Side-chain edits in a minibinder against CheZ

The target is the chemotaxis protein CheZ from Alphaproteobacteria.

Target sequence: MNDRPDLSGIGEEELADFLAFQEKVRDTNINELTLLATDYLNHFNEIVMTLEMIPDMPELLEDAKEWHPKGYQEHMLDSTFSDRELAAEAYNHVPNKFRAPFEQTISQIDNLIATTIDRIEGDLAQGNMDLVRENATALSRVIQQLMDVAGGIINGSAKTMEQSEIDIMIG

Starting binder sequence: SEITRRLERAFRETARMRDELGTKAADIIVEALWDIFQGSDEQNKAAAVEVARKVLQEMLEERAAQ

Predicted structure:
């Protein structure tokens, strides 16, 4: 059983709003601990799969280039997720303590996908199929790991590095 | 690039990982994370470093299982 997320530091009004809305998502596929749903991450699954297939099917680059970032609420309303309308509404009640790091991680994923597409396009233009495979394989793994970070935020598990690891890597 | 050198220095402490994975995969990951985290605050930089470390560790474990 996981610990509940740390709600310290959330202003009284924002906290009251969050707590009041939590009751509306009980027994849904929206996580009541955060008011976020992992169904948003499905938005990335298609592009990740496409990127992984490009080394064997280079024509899929054109499909990858059609992929575009989509915000959480827009995705929910466009999806077939059974709780899509509630998920879009619940997002307005997510405390900034959870929403800000979530949105930062999503921005990182968006940027990495764009970088991956650009690098693969350049590799294909040079005919360097070995590098196409290396970029697609390595960067799709990084994208998936960032998706896991986002999933942890959605599930109320803030991932933090130990300070000693940070000191070693910075120093 | 100075930040690329700092990330590479951090990973030199794991020279065995770099040698076992081959330098190309590690370079690809470091360069991509550097591009993402330019201008980022310290928490985002720490998260990027942890992401890189975890991906590299998982790739090593996959090779060992083969």

Every structure and every effect on binding described here is a computational prediction, not a measurement.

The first candidate puts tyrosine in place of both Lys54 and Glu62 in the binder's third helix. Its predicted binding is far worse than that of the starting design, which remains the incumbent, the best design so far. Lys54 originally rests against target Gln145, and Glu62 forms a salt bridge with target Arg141. With two aromatic rings replacing these flexible, charged side chains, the binder has no reliable modelled placement, so the new contacts are unknown.

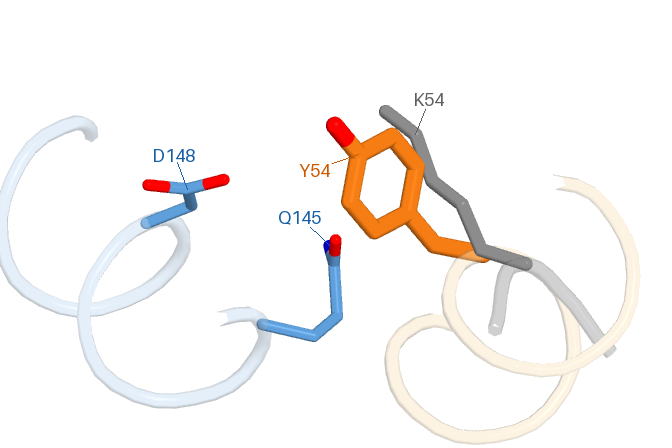
Tyrosine (orange) in place of binder Lys54 (gray), overlaid on the earlier pose, with target Gln145 and Asp148 (blue). Each close-up shows one of several predicted models, with close polar atoms joined by dashes; the discussion ignores those that don't recur across predictions.

The next candidate has alanine in place of Ile29 in the second helix and threonine in place of Asp41 in a loop. Predicted affinity is greatly improved, and both edits enter the incumbent. Ile29 presses against target Ala138 and Val142, whereas alanine only grazes them, and position 41 has no lasting contact either way. Binder Glu58 gains a salt bridge with target Arg141, suggesting that the smaller side chain lets the helices settle into a better fit.

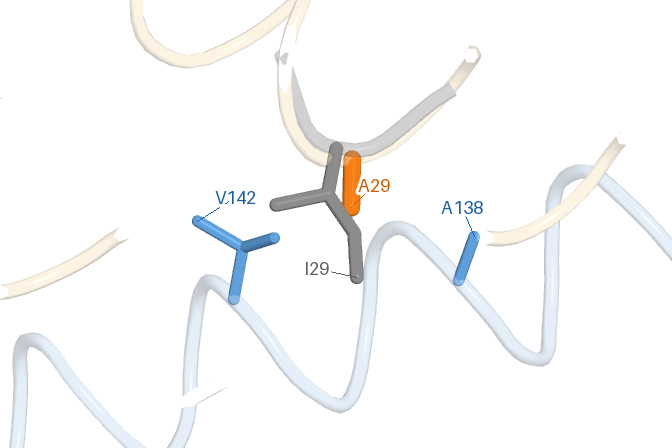
Alanine in place of binder Ile29, with target Ala138 and Val142.

Isoleucine in place of Ala25 and threonine in place of Phe37, both in the second helix, are expected to make a much looser binder than the incumbent. Ala25 lightly touches target Glu134 and Ala138, and Phe37 lies against target Gln108. The candidate cannot be placed with confidence. Both new residues branch close to the backbone, which can be awkward in a helix, but their effects cannot be separated.

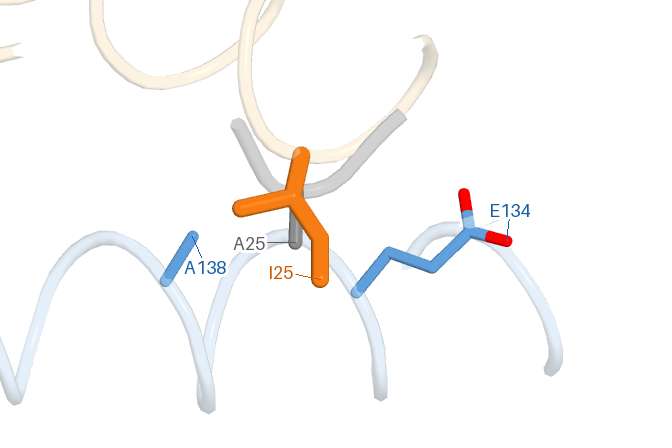
Isoleucine in place of binder Ala25, with target Glu134 and Ala138.

Aspartate in place of Glu42 and glutamine in place of Asn44, early in the third helix, leave the modelled hold tighter, and this candidate becomes the incumbent. Position 42 gives up a marginal contact with target Ile170, while position 44 keeps its hydrogen bond to target Gln104. Binder Glu58 adds a hydrogen bond to target Gln145. Glutamine's extra methylene may let the same amide reach its partner more comfortably.

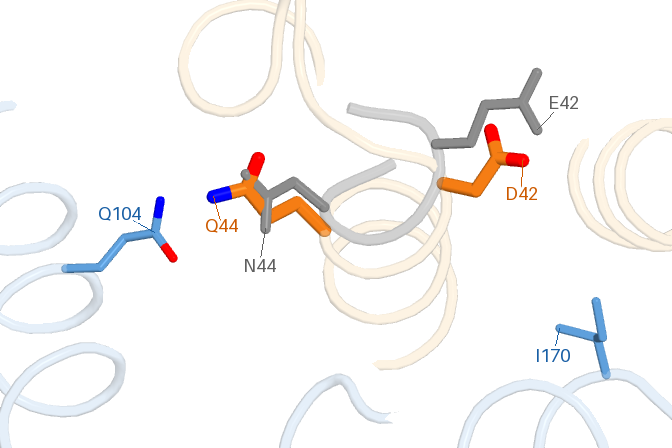
Glutamine in place of binder Asn44 and aspartate in place of Glu42, with target Gln104 and Ile170.

According to the prediction, threonine in place of Phe37 and serine in place of Gln44 make the binder worse at holding the target, so the incumbent stands. Serine still hydrogen bonds to target Gln104, but threonine loses the ring's contact with target Gln108, and binder Ile36 parts from target Leu112. Lost packing is a plausible cause, although the shorter serine may also contribute.

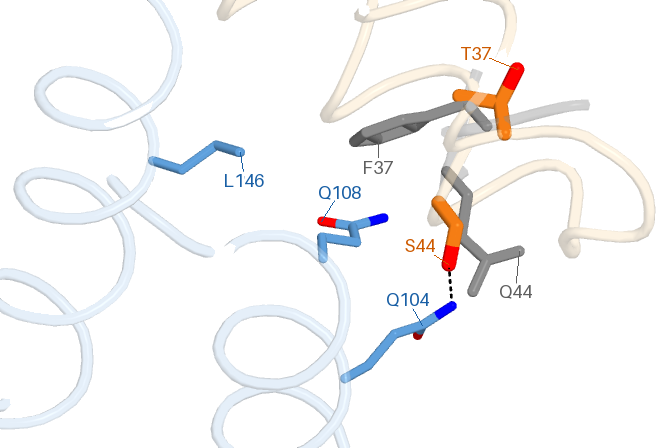
Serine in place of binder Gln44 and threonine in place of Phe37, with target Gln104, Gln108 and Leu146.

With valine in place of Gln43 and asparagine in place of Gln44, computed binding is worse than the incumbent's. Valine packs against target Ile166, which Gln43 only brushes, but asparagine loses the hydrogen bond to target Gln104. Asparagine makes that bond in an earlier design, so it may simply have less reach to spare when its neighbour changes.

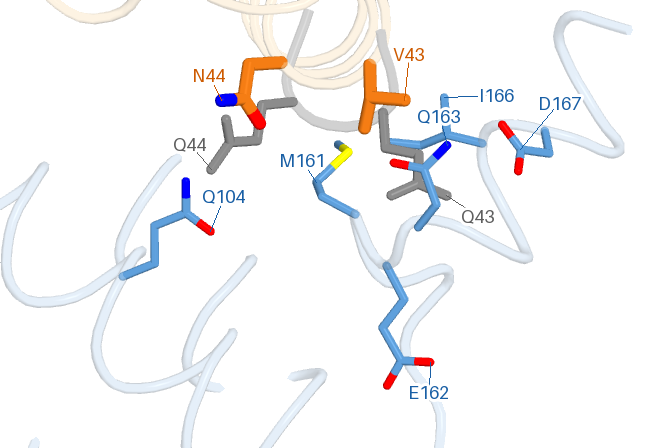
Valine in place of binder Gln43 and asparagine in place of Gln44, with target residues including Gln104, Met161 and Ile166.

For glutamate in place of Ala25 and aspartate in place of Glu31, both in the second helix, predicted affinity is greatly improved. This candidate is the new incumbent. Position 31 stays out of steady contact, but Glu25 lies along target Glu134, Thr137 and Ala138, a surface that alanine scarcely reaches. That packing may outweigh the repulsion expected from target Glu134. The binder also shifts: its loop residue Ser40 gains a hydrogen bond to target Gln108, while its Ile36 leaves target Leu112, its Phe37 leaves target Gln108, and its Gln44 stops hydrogen bonding to target Gln104. The gain may belong to the new arrangement as a whole.

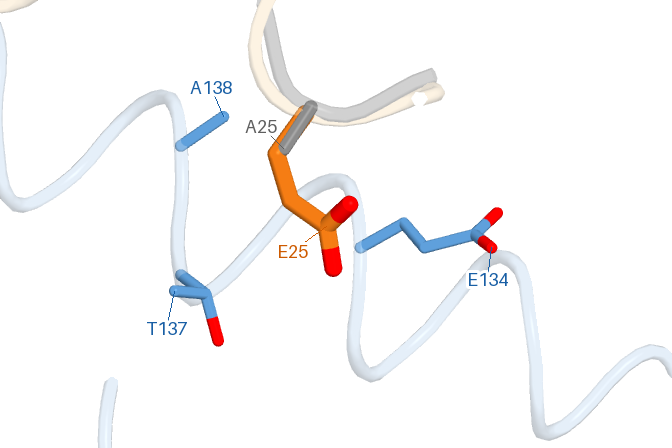
Glutamate in place of binder Ala25, with target Glu134, Thr137 and Ala138.

Methionine in place of Ala10 in the first helix and isoleucine in place of Ala32 in the second are predicted to give a much looser binder than the incumbent. Position 10 loses a faint contact with target Ile168. Ile32 packs against target Leu112 and Leu139, which alanine only skims, but the binder moves, breaking the bonds from its Ser40 to target Gln108 and from its Glu58 to target Arg141. Added bulk may buy local packing at the expense of the wider fit.

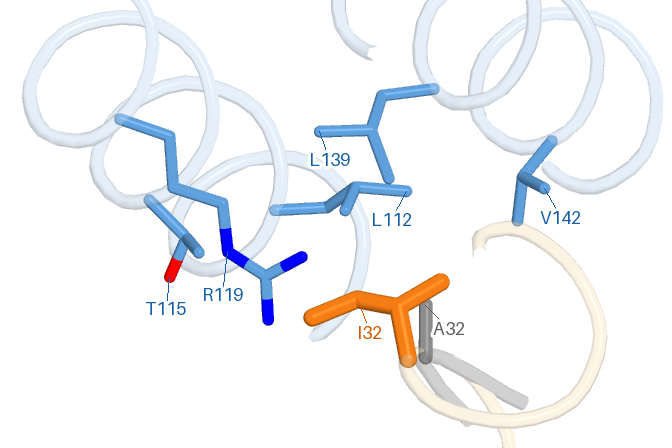
Isoleucine in place of binder Ala32, with target residues including Leu112 and Leu139.

Glutamate in place of Ile28 and histidine in place of Lys54 leave the predicted hold far looser than the incumbent's. Ile28, in the second helix, nestles among target Glu134, Asn135, Ala138 and Leu139. A carboxylate probably suits this partly nonpolar, partly acidic site poorly. However, no dependable pose emerges, and histidine could also disturb the contact between binder Lys54 and target Gln145.

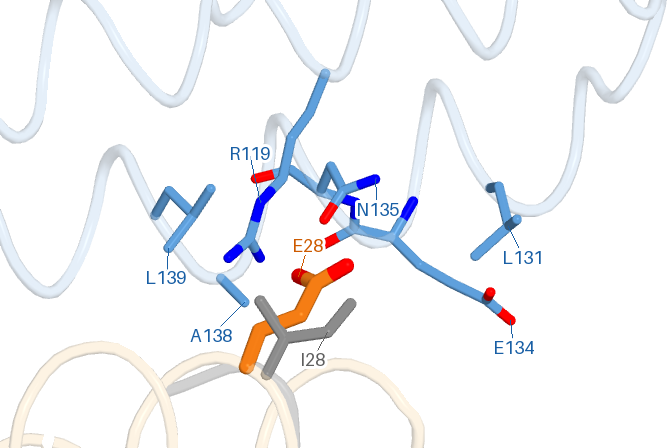
Glutamate in place of binder Ile28, overlaid on the earlier pose, with target residues including Glu134, Asn135, Ala138 and Leu139.

According to the prediction, glutamine in place of Glu50 and arginine in place of Glu62, both in the third helix, make the binder about as good at holding the target as before. The incumbent stays. Glu50 has no stable partner, while glutamine grazes target Lys159, Asp167 and Ile168. Arg62 turns a salt bridge with target Arg141 into a meeting of like charges, and binder Met59 also leaves that arginine. New packing of binder Val49 on target Ile168 and binder Val51 on target Gln145 may compensate, or this salt bridge may matter little.

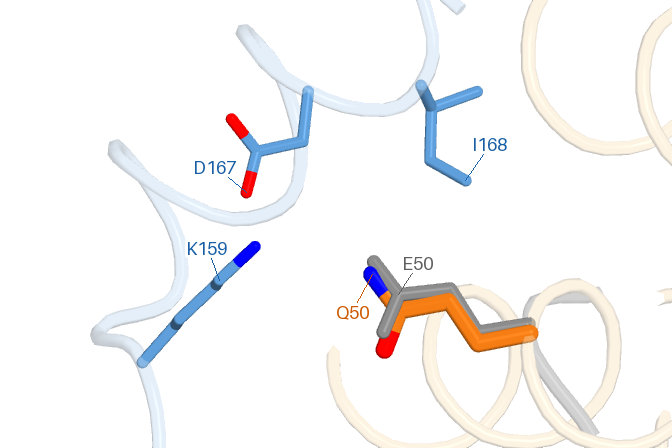
Glutamine in place of binder Glu50, with target Lys159, Asp167 and Ile168.

With glutamine in place of Ser40 and isoleucine in place of Lys54, computed binding is far worse than the incumbent's. Isoleucine still meets target Gln145, but Gln40 loses serine's hydrogen bond to target Gln108. The pose changes, restoring some second-helix packing while separating binder Gln43, Gln44 and Val55 from target Met161, Gln104 and Val142, respectively. The loop may need serine's short reach to make its bond.

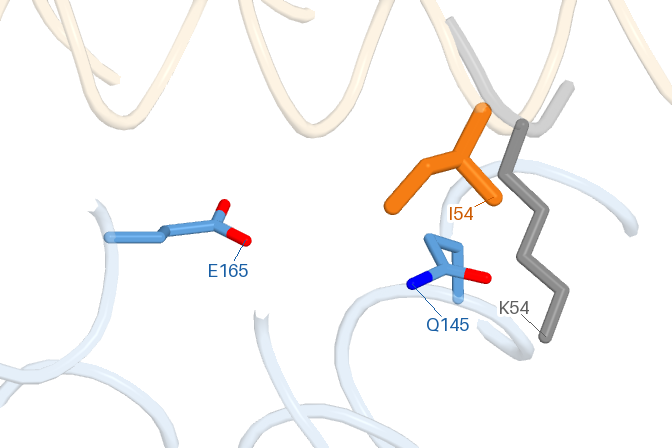
Isoleucine in place of binder Lys54, with target Gln145 and Glu165.

For tyrosine in place of Arg6 and tryptophan in place of Ala29, predicted affinity is severely compromised, and neither edit is kept. Arg6, in the first helix, lies against target Met169, and Ala29 faces target Ala138 and Val142. The candidate's placement is uncertain, but tryptophan plausibly overfills a space where even isoleucine seems too large.

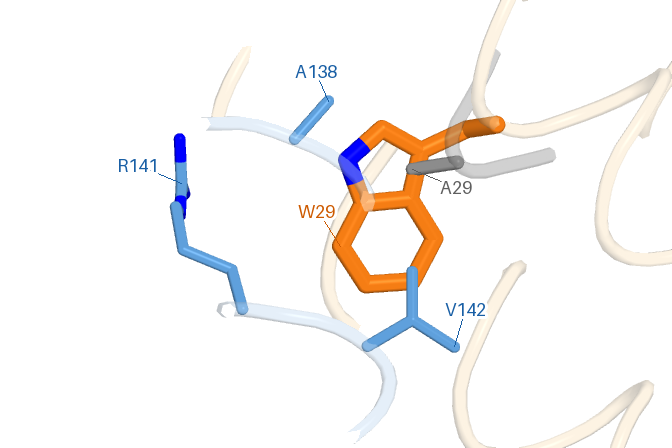
Tryptophan in place of binder Ala29, with target Ala138, Arg141 and Val142.

Serine in place of Ile36 and leucine in place of Lys54 are expected to make a much looser binder than the incumbent. Leucine keeps the contact with target Gln145, but serine hardly reaches target Gln108, against which Ile36 packs. As the binder shifts, its Ser40 loses the bond to that glutamine and its Gln43 leaves target Met161. Ile36 may help brace this region, though the loss of lysine could matter as much.

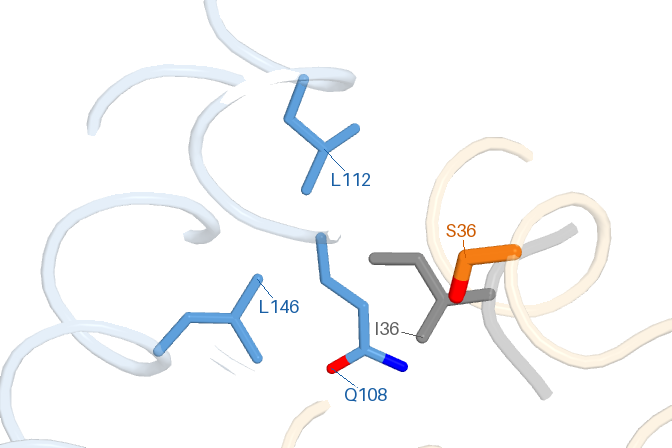
Serine in place of binder Ile36, with target Gln108, Leu112 and Leu146.

Phenylalanine in place of both Leu33 and Glu50 leaves the modelled hold far looser than the incumbent's. In the second helix, Phe33 contacts target Val142 as leucine does, while Phe50 gains only a glancing contact with target Met169. The binder moves and picks up packing elsewhere, but its Val55 leaves target Val142 and its Glu58 loses the salt bridge with target Arg141. The larger ring at position 33 may push the third helix out of place.

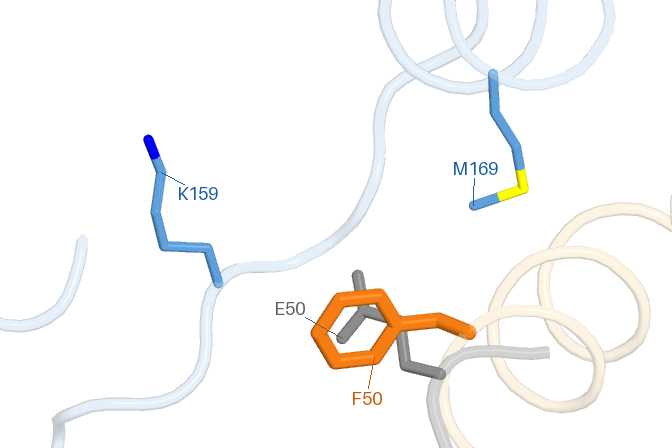
Phenylalanine in place of binder Glu50, with target Lys159 and Met169.

According to the prediction, isoleucine in place of Ala29 and aspartate in place of Gln43 make the binder far worse than the incumbent at holding the target. Isoleucine again presses on target Ala138 and Val142, and aspartate loses glutamine's contact with target Met161. In the shifted pose, binder Asp35 pairs with target Arg119, but binder Leu33 and Ser40 lose target Val142 and Gln108, respectively. This again suggests that bulk at position 29 interferes with the fit.

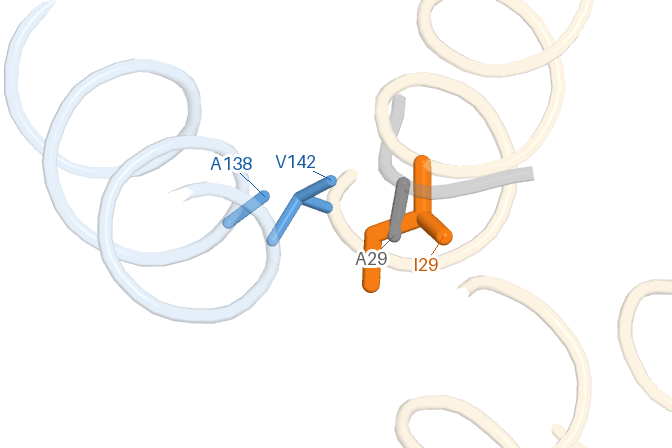
Isoleucine in place of binder Ala29, with target Ala138 and Val142.

With methionine in place of Leu33 and serine in place of Lys54, computed binding is far worse than the incumbent's. Methionine fails to keep leucine's contact with target Val142. Serine still touches target Gln145, but binder Glu58 loses its salt bridge with target Arg141. A new hydrogen bond from binder Gln43 to the backbone of target Met161 apparently cannot make up the difference.

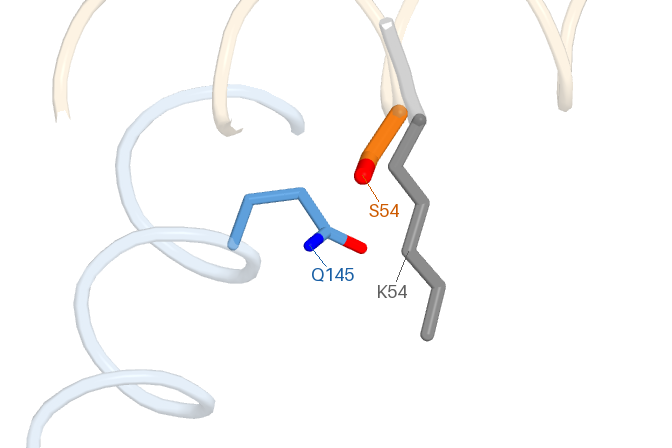
Serine in place of binder Lys54, with target Gln145.

The best design overall is the seventh candidate, which carries Glu25, Ala29, Asp31, Thr41, Asp42 and Gln44. Its interface is modelled with confidence, and its predicted binding is far better than that of the start.

Its sequence is: SEITRRLERAFRETARMRDELGTKEADIAVDALWDIFQGSTDQQKAAAVEVARKVLQEMLEERAAQ

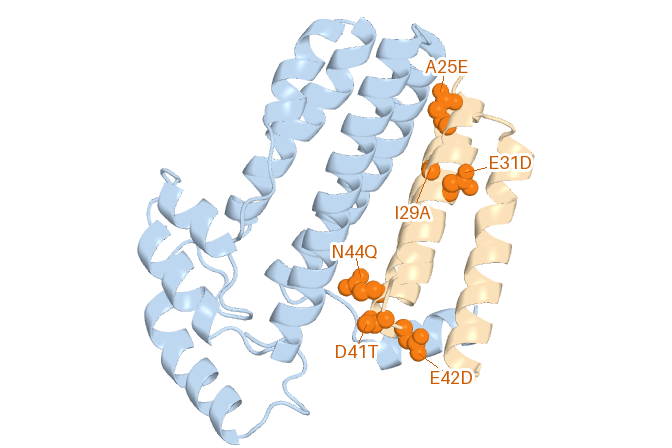
The final complex, with the target pale blue, the binder pale orange and side chains that differ from the start as orange spheres.

Against this target, the predictions favor a second helix shaped to the surface from target Glu134 to Val142: glutamate at binder position 25, nonpolar isoleucine at 28, small alanine at 29 and leucine at 33. Farther along, they favor binder Ile36 and the short hydroxyl side chain of Ser40 against target Gln108, with glutamines at 43 and 44 reaching target Met161 and Gln104. On the third helix, nonpolar Val51, Val55 and Met59 cover the target from Arg141 to Leu146, and acidic Glu58 bonds to target Arg141 and Gln145, while the Glu62 salt bridge appears more expendable. Every candidate that replaces binder Lys54 is predicted to bind far worse, even when packing on target Gln145 survives, so that contact alone does not explain the preference. Binder Ile3, Arg6 and Leu7 add contacts near the target's C terminus.

The predictions disfavor bulk at binder positions 29 and 32, a negative charge at 28, and edits that add packing while displacing the bonds made by Ser40 and Glu58. Because the edits come in pairs, each single-position preference remains an inference, best supported where it recurs with different partners, as at positions 29, 44 and 54.